# Designing a minibinder against ubiquitinyl hydrolase 1

This site on ubiquitinyl hydrolase 1 posed a mixed chemical problem: aromatic and aliphatic side chains lay beside acidic ones and exposed backbone. Burying nonpolar surface is generally favorable, whereas polar groups stripped of water need new partners. All structures and binding outcomes here were computed, and none was tested by experiment.

Target sequence: MKLARAIHFDESDQRVYASPARTGEWCIAGGFEFSDWTEGDLTGKARQAFANGFLGLETFGRVTFVAVTVVEPAELAQLTETLAGHFVDWYGAPSQDLARPVAAEELAQMRDLCEDHAPNTLLTVARELTSAGVREMFRALDPREAGLDQFALHGSLDEDH

Starting binder, 91 residues: SKEKAALLYKNKMIASRASRLFQEIETAGSEEMKALLAQIRALLQEAFGLIRQIDALKDPSDQEKFDKLKAILAKKRAKMEELMAELKAMQ

A model of the two together, with the target as the first chain:
Amino acid sequence: MKLARAIHFDESDQRVYASPARTGEWCIAGGFEFSDWTEGDLTGKARQAFANGFLGLETFGRVTFVAVTVVEPAELAQLTETLAGHFVDWYGAPSQDLARPVAAEELAQMRDLCEDHAPNTLLTVARELTSAGVREMFRALDPREAGLDQFALHGSLDEDH
Amino acid sequence: SKEKAALLYKNKMIASRASRLFQEIETAGSEEMKALLAQIRALLQEAFGLIRQIDALKDPSDQEKFDKLKAILAKKRAKMEELMAELKAMQ
């Protein structure tokens, strides 16, 4: 089974997210936060969390890049309980028991995103508001492409990726 | 209140799941599937409208209206879940 862990190539996430995820924490897409958002919500650092942020399951902070990683079944079960507790504590879920299946569905989405990728594959997300709701687009990069091309992307606006 | 927060929570989670289905179906889905998506979208708009009405109720004397709006919201959610299950079965 595979999920993904937060990875940082530099300190940019510290500047762009109000609460950046910690390196190595398990992550999900976390699009449920934005499901009722409108243009008025896209201000300041919230815009970046919406546009490009995965959700860390330890800090519940946001991170731009995640790396596909093998997860043990017991570890996945613990993450499900943690996310269910987060729904109770911060989202108004009525109880742990009622939140657990909803948390399991969010983790299942992340497992589906990671299933077809080799370990250490990097994932990114891009979100936009549409008339049909929040659109999420996920993109996979190999570690060499992300590590080798990242400076070139910052240094040139005219080159293809 | 906790109950108002729980109602919003349920709507946010349904909306998130629905958006994923919309995206999977919008380019490759049949006209029948797109018609079901349009029904779900309309129900979501109505459901968030009901949340706004419920959130505006602040007086204890509004309890009867609160209970009626909550019941209507529950029926709309059940219909959305039914339609989403139908869409998933058509995939």

The binder met the target mainly through its first helix, with some contact from its second. Each step was made on the best design so far and compared with it. Substitutions always refer to the binder.

## Step 1: A6H/Y9A

Ala6 grazed the target's Gly92 and Pro94, while Tyr9 lay against target Phe87, Tyr91, Gly92, Ala93 and Pro94. The variant was predicted to bind far more weakly and was dropped. It had no reliable pose. Losing the broad tyrosine ring was a likely cause, although His6 may have contributed.

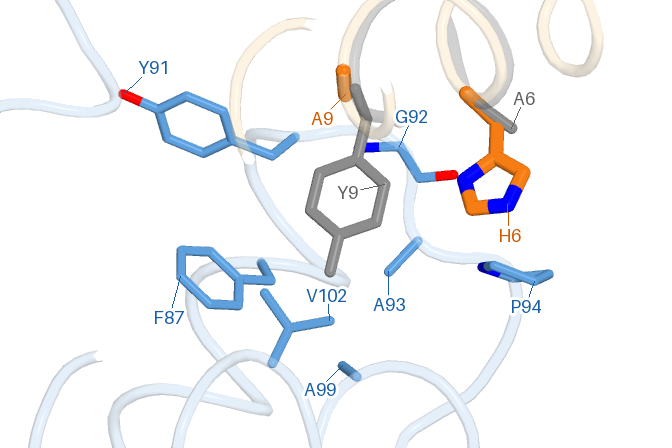
Y9A and A6H near target Phe87, Tyr91 and Pro94, with old side chains gray, new ones orange and target residues blue. In every panel, a dashed line is a polar contact in that particular model; the text goes by what most predictions agree on, which may be fewer bonds.

## Step 2: M13F/F48W

Met13 touched the target's Phe32, Phe87 and Val102, and Phe48, on the second helix, touched target Asp36. The pair was predicted to strengthen binding and was carried forward. Phe13 kept methionine's partners and added target Glu106, Trp48 stayed on Asp36, and binder Arg41 left target Ala132. Either larger side chain may have filled the interface better.

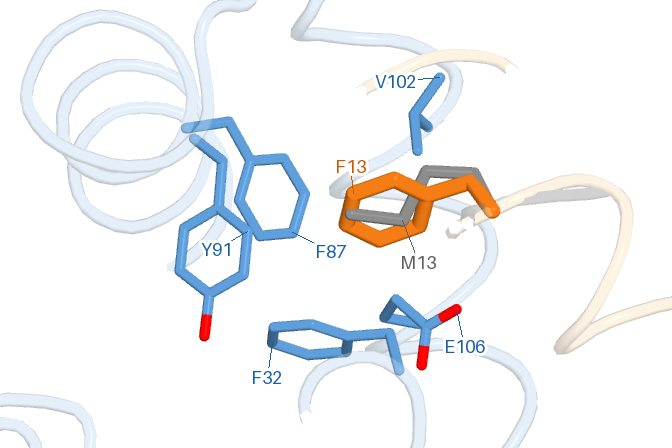
M13F among target Phe32, Phe87, Val102 and Glu106.

## Step 3: L8H/F13L

Leu8 only brushed target Asp36, whereas Phe13 sat on the target's hydrophobic patch of Phe32, Phe87 and Val102 and reached Glu106. This variant scored far below the best design so far and was discarded. No dependable pose emerged. Leucine may have fitted the patch poorly, but its effect was not isolated.

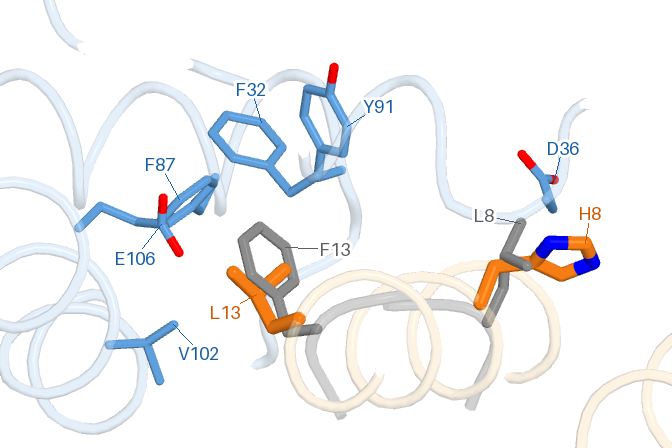
F13L and L8H with target Phe32, Asp36, Phe87 and Val102.

## Step 4: Y9F/F13I/R17N

Tyr9 covered target Phe87 and Tyr91 through Pro94, Phe13 occupied the hydrophobic patch, and Arg17 formed a salt bridge with target Glu105. Predicted binding weakened, so none was kept. Phe9 lost Gly92 and Pro94, Ile13 lost Phe87 and Glu106, and Asn17 made no lasting contact. Reduced packing, the missing charge pair, or both could have been responsible.

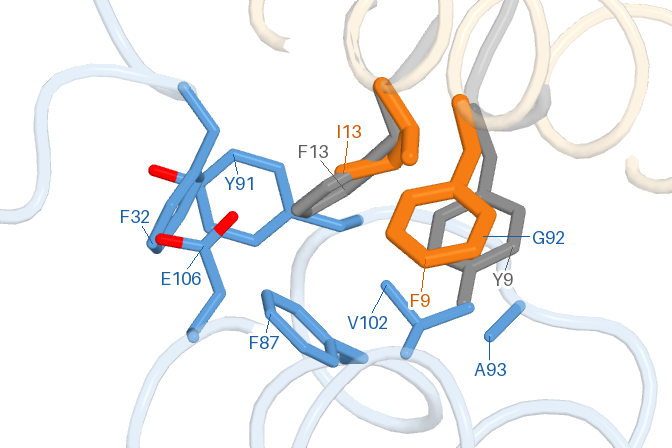
Y9F and F13I beside target Phe32, Phe87, Tyr91 and Val102.

## Step 5: L8H/S16N

Leu8 lay at the fringe near target Asp36, and Ser16 rested on target Phe32. The variant was predicted to bind more tightly and became the best design so far. Asn16 retained Phe32 and hydrogen-bonded to target Glu106, His8 had no stable partner, and binder Arg41 returned to target Ala132. The longer amide plausibly helped by reaching the carboxylate. Tolerance of His8 here also pointed toward Leu13 as the problem in step 3.

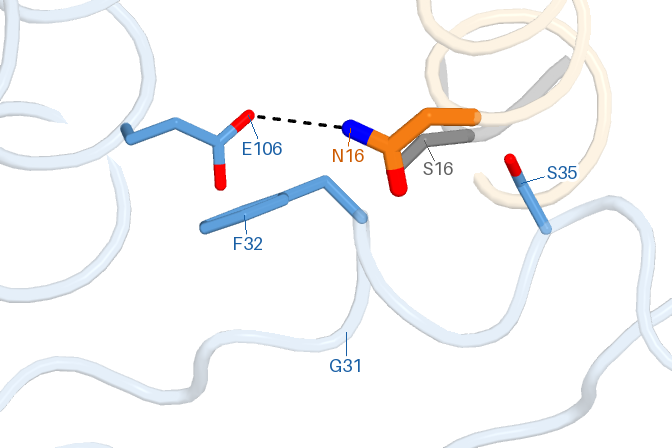
S16N near target Phe32, Ser35 and Glu106.

## Step 6: A6Q/S19T/E26G

Ala6 skimmed target Gly92 and Pro94, Ser19 skimmed target Ala132 through Val134, and Glu26 had no persistent contact. Predicted binding was essentially unchanged, and the variant was set aside. Gln6, Thr19 and binder Gln23 gained packing against target Pro94, Val134 and Glu136, respectively, without evident net benefit.

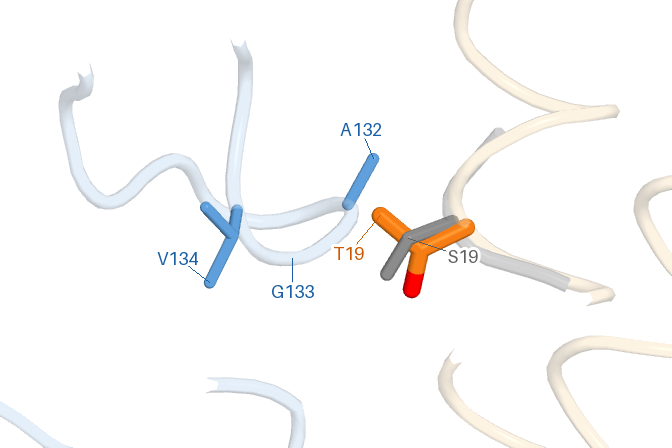
S19T beside target Ala132, Gly133 and Val134.

## Step 7: F13M/Q39E

Phe13 now touched target Tyr91 as well as the hydrophobic patch, while Gln39 had no regular partner. The pair scored level with the best design so far and was not adopted. Met13 covered the patch without Tyr91, Glu39 stayed unengaged, and binder Asn16 gained a hydrogen bond to the target's Phe32 backbone. Methionine thus seemed adequate, a caution against crediting step 2 to Phe13 alone.

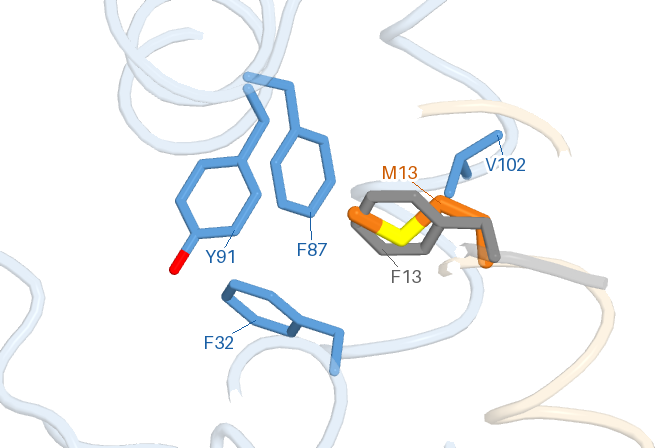
F13M among target Phe32, Phe87, Tyr91 and Val102.

## Step 8: R20W/F22H

Arg20 made a salt bridge to target Glu106 and a hydrogen bond to target Gln109, and Phe22 leaned on target Ala132. The substitutions were predicted to weaken binding and were rejected. His22 kept Ala132, but Trp20 merely lay against Gln109. Losing arginine's polar bonds probably outweighed small gains elsewhere.

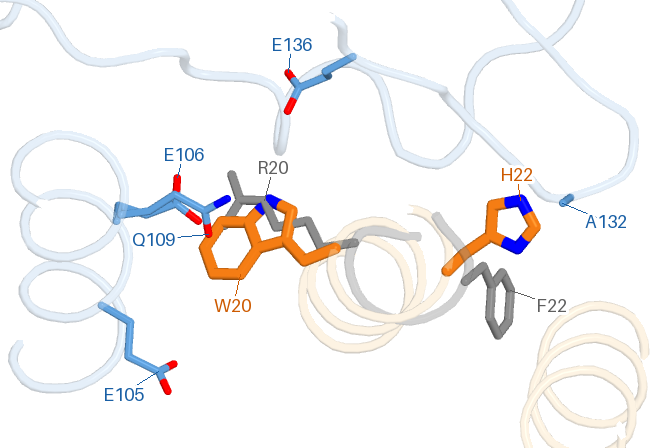
R20W and F22H with target Glu106, Gln109 and Ala132.

## Step 9: N11V/F22N/R41N

Asn11 had no sustained target contact, while Phe22 and Arg41 both touched target Ala132. The variant scored above the best design so far and replaced it. Asn22 stayed against Ala132 and hydrogen-bonded to its backbone, whereas Val11 and Asn41 were unengaged. Binder Ser19 also bonded to the target's Val134 backbone, and binder Ala15 met target Ser35, though Phe13 left Tyr91. A small amide may have suited this loop's backbone, but the three effects were not separated.

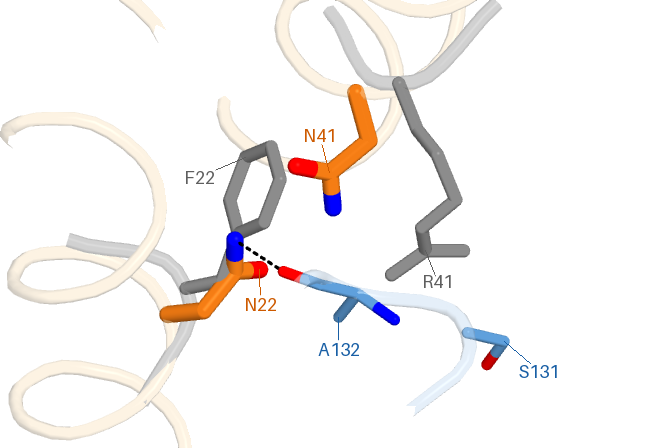
F22N and R41N near target Ser131 and Ala132.

## Step 10: Y9M/K12F

Tyr9 lay across target Phe87 and Tyr91 through Pro94. Lys12 hydrogen-bonded to the target backbone at Phe32 and Glu33, touched Tyr91, paired with Asp36 and bonded to Ser35 through its own backbone. Predicted binding was far weaker, and the pair was abandoned. No pose could be trusted. Phenylalanine could not supply lysine's charge, and methionine lacked tyrosine's flat face, so either could have been costly.

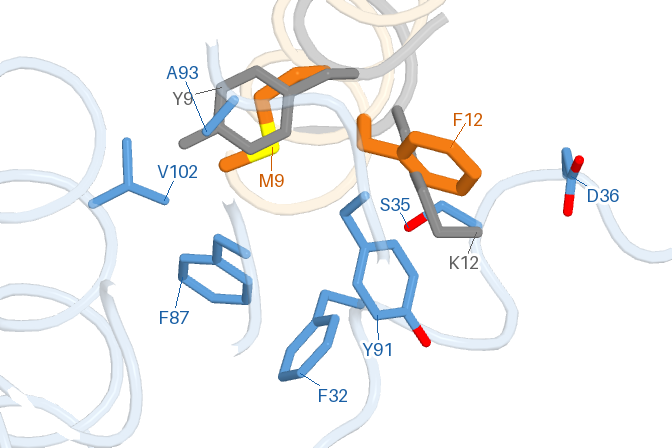
Y9M and K12F with target Phe32, Asp36, Phe87 and Tyr91.

## Step 11: K12N/Q45E/W48R

Lys12 held its polar network, Trp48 rested on target Asp36, and Gln45 had no steady partner. This combination was predicted to bind more weakly and was dropped. Asn12 and Arg48 each hydrogen-bonded to target Ser35 and touched Asp36, but lysine's salt bridge and bonds to Phe32 and Glu33 vanished. A short, neutral amide was probably an incomplete replacement.

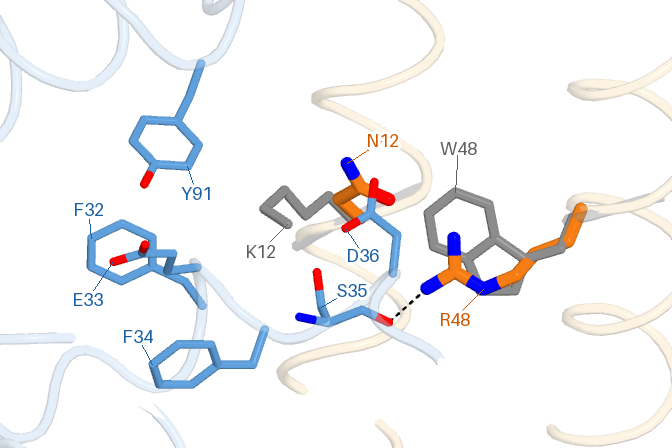
K12N and W48R beside target Phe32 through Asp36.

## Step 12: F13I/R17K/R20T

Phe13 covered the hydrophobic patch, Arg17 touched target Glu105, and Arg20 engaged target Glu106 and Gln109. The result scored far below the best design so far, which stood. Ile13 retained only Val102, Lys17 scarcely reached Glu105, and Thr20 lost both partners. Nonpolar and charged contacts were eroded together, which could explain the large drop.

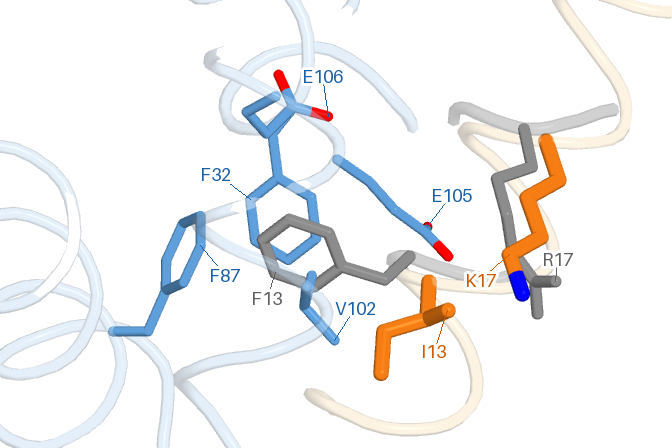
F13I and R17K near target Phe32, Phe87, Val102 and Glu105.

## Step 13: F13I/R20Q

Phe13 again started on the patch, with Arg20 on target Glu106 and Gln109. These substitutions were predicted to weaken binding greatly and were not kept. Ile13 missed target Phe87, and Gln20 hydrogen-bonded to both of arginine's partners without a salt bridge. Neutral bonds may not have replaced the charge, although Ile13 confounded the comparison.

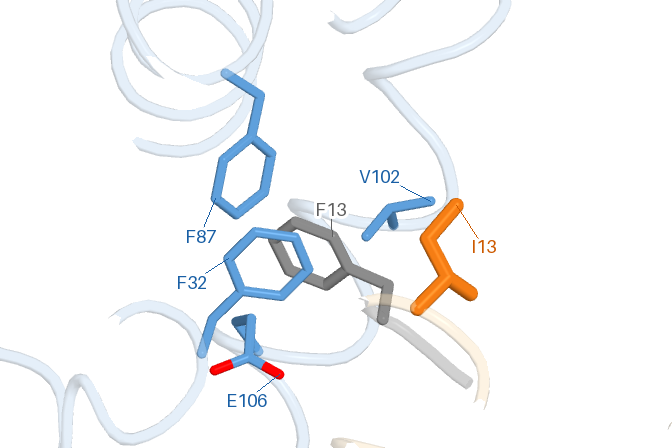
F13I with target Phe32, Phe87, Val102 and Glu106.

## Step 14: K10E/N22D/K65E

Neither Lys10 nor Lys65, on the third helix, contacted the target consistently, while Asn22 bonded to the target's Ala132 backbone. The variant scored about the same and was set aside. Asp22 still touched Ala132 but lost the hydrogen bond, suggesting that this bond was dispensable.

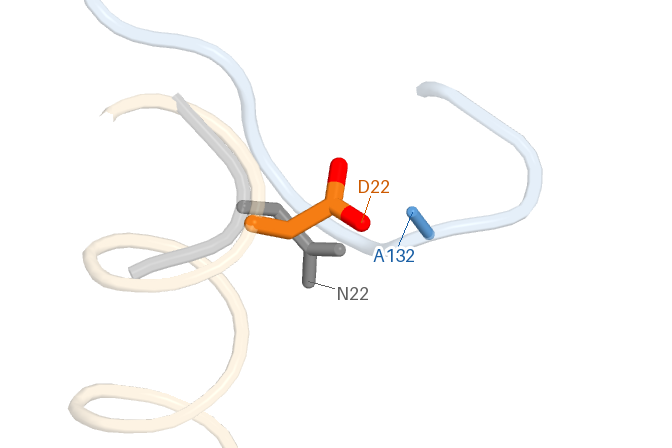
N22D beside target Ala132.

## Step 15: F13I/N16L

Phe13 sat on the patch, and Asn16 hydrogen-bonded to target Phe32 and Glu106. Predicted binding hardly changed, and the earlier design was retained. Ile13 again missed Phe87, and Leu16 lay on Phe32 without hydrogen bonds. Leucine's nonpolar bulk may have compensated, or isoleucine may have cost little all along. The contacts did not settle this.

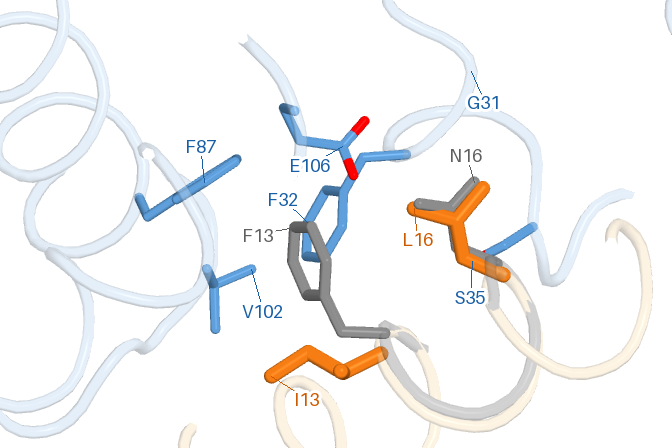
N16L and F13I near target Phe32, Phe87, Val102 and Glu106.

## Step 16: A5L/K12E/Q45M

Ala5 grazed target Tyr91 and Gly92, Lys12 linked target Asp36 and the nearby backbone, and Gln45 was unengaged. The variant was predicted to bind far more weakly and was discarded. It yielded no credible pose. Repulsion between Glu12 and target Glu33 and Asp36 was a plausible cause, though not an isolated one.

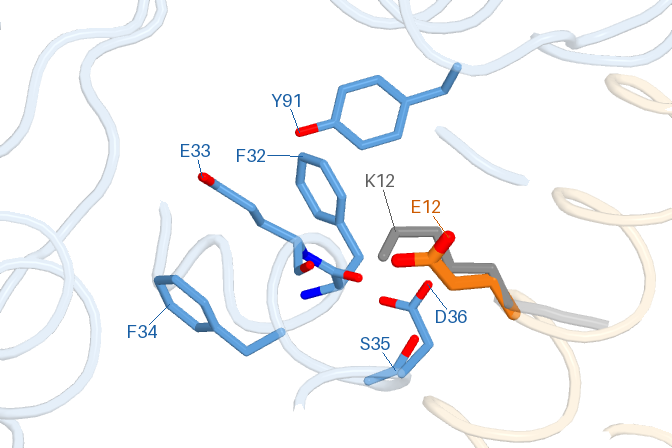
K12E, laid onto the earlier design's pose, with target Phe32 through Asp36 and Tyr91.

## The final design

The best design overall came from step 9 and carried L8H/N11V/M13F/S16N/F22N/R41N/F48W. It was predicted to bind far more tightly than the start, with a confidently modelled interface.

Final sequence: SKEKAALHYKVKFIANRASRLNQEIETAGSEEMKALLAQINALLQEAWGLIRQIDALKDPSDQEKFDKLKAILAKKRAKMEELMAELKAMQ

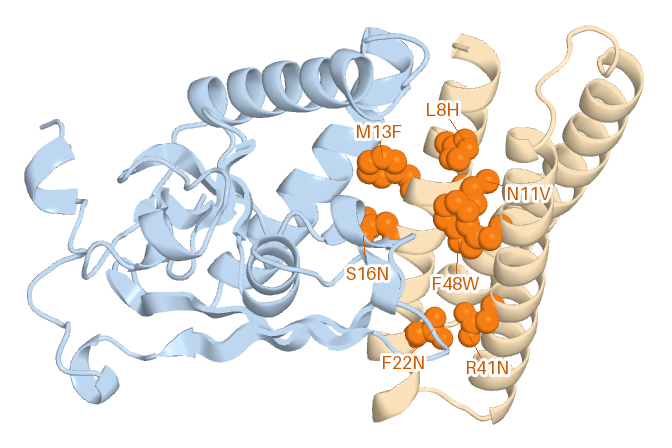
The final complex, with the target pale blue, the binder pale orange and side chains that differ from the start as orange spheres.

## What this target wanted

The predictions favored a first helix combining nonpolar cover with well-placed positive charge. Binder Tyr9 covered the target surface from Phe87 to Pro94, and phenylalanine or methionine at position 13 spanned target Phe32, Phe87 and Val102. Binder Lys12 and Arg20 supplied long, cationic side chains for target Asp36 and Glu106. Every variant replacing Tyr9, Lys12 or Arg20 scored lower, though always alongside other substitutions. So did those replacing Arg17, beside target Glu105.

Other binder positions appeared more flexible. Position 16 accepted asparagine or, with Ile13, leucine, and position 22 accepted asparagine or aspartate beside target Ala132. Trp48 provided a broad contact with target Asp36, with its individual benefit unresolved.

The predictions argued against shrinking position 9, removing or reversing the charge at 12, and neutralizing 20. Leucine at 13 looked risky, and isoleucine there held level only together with Leu16.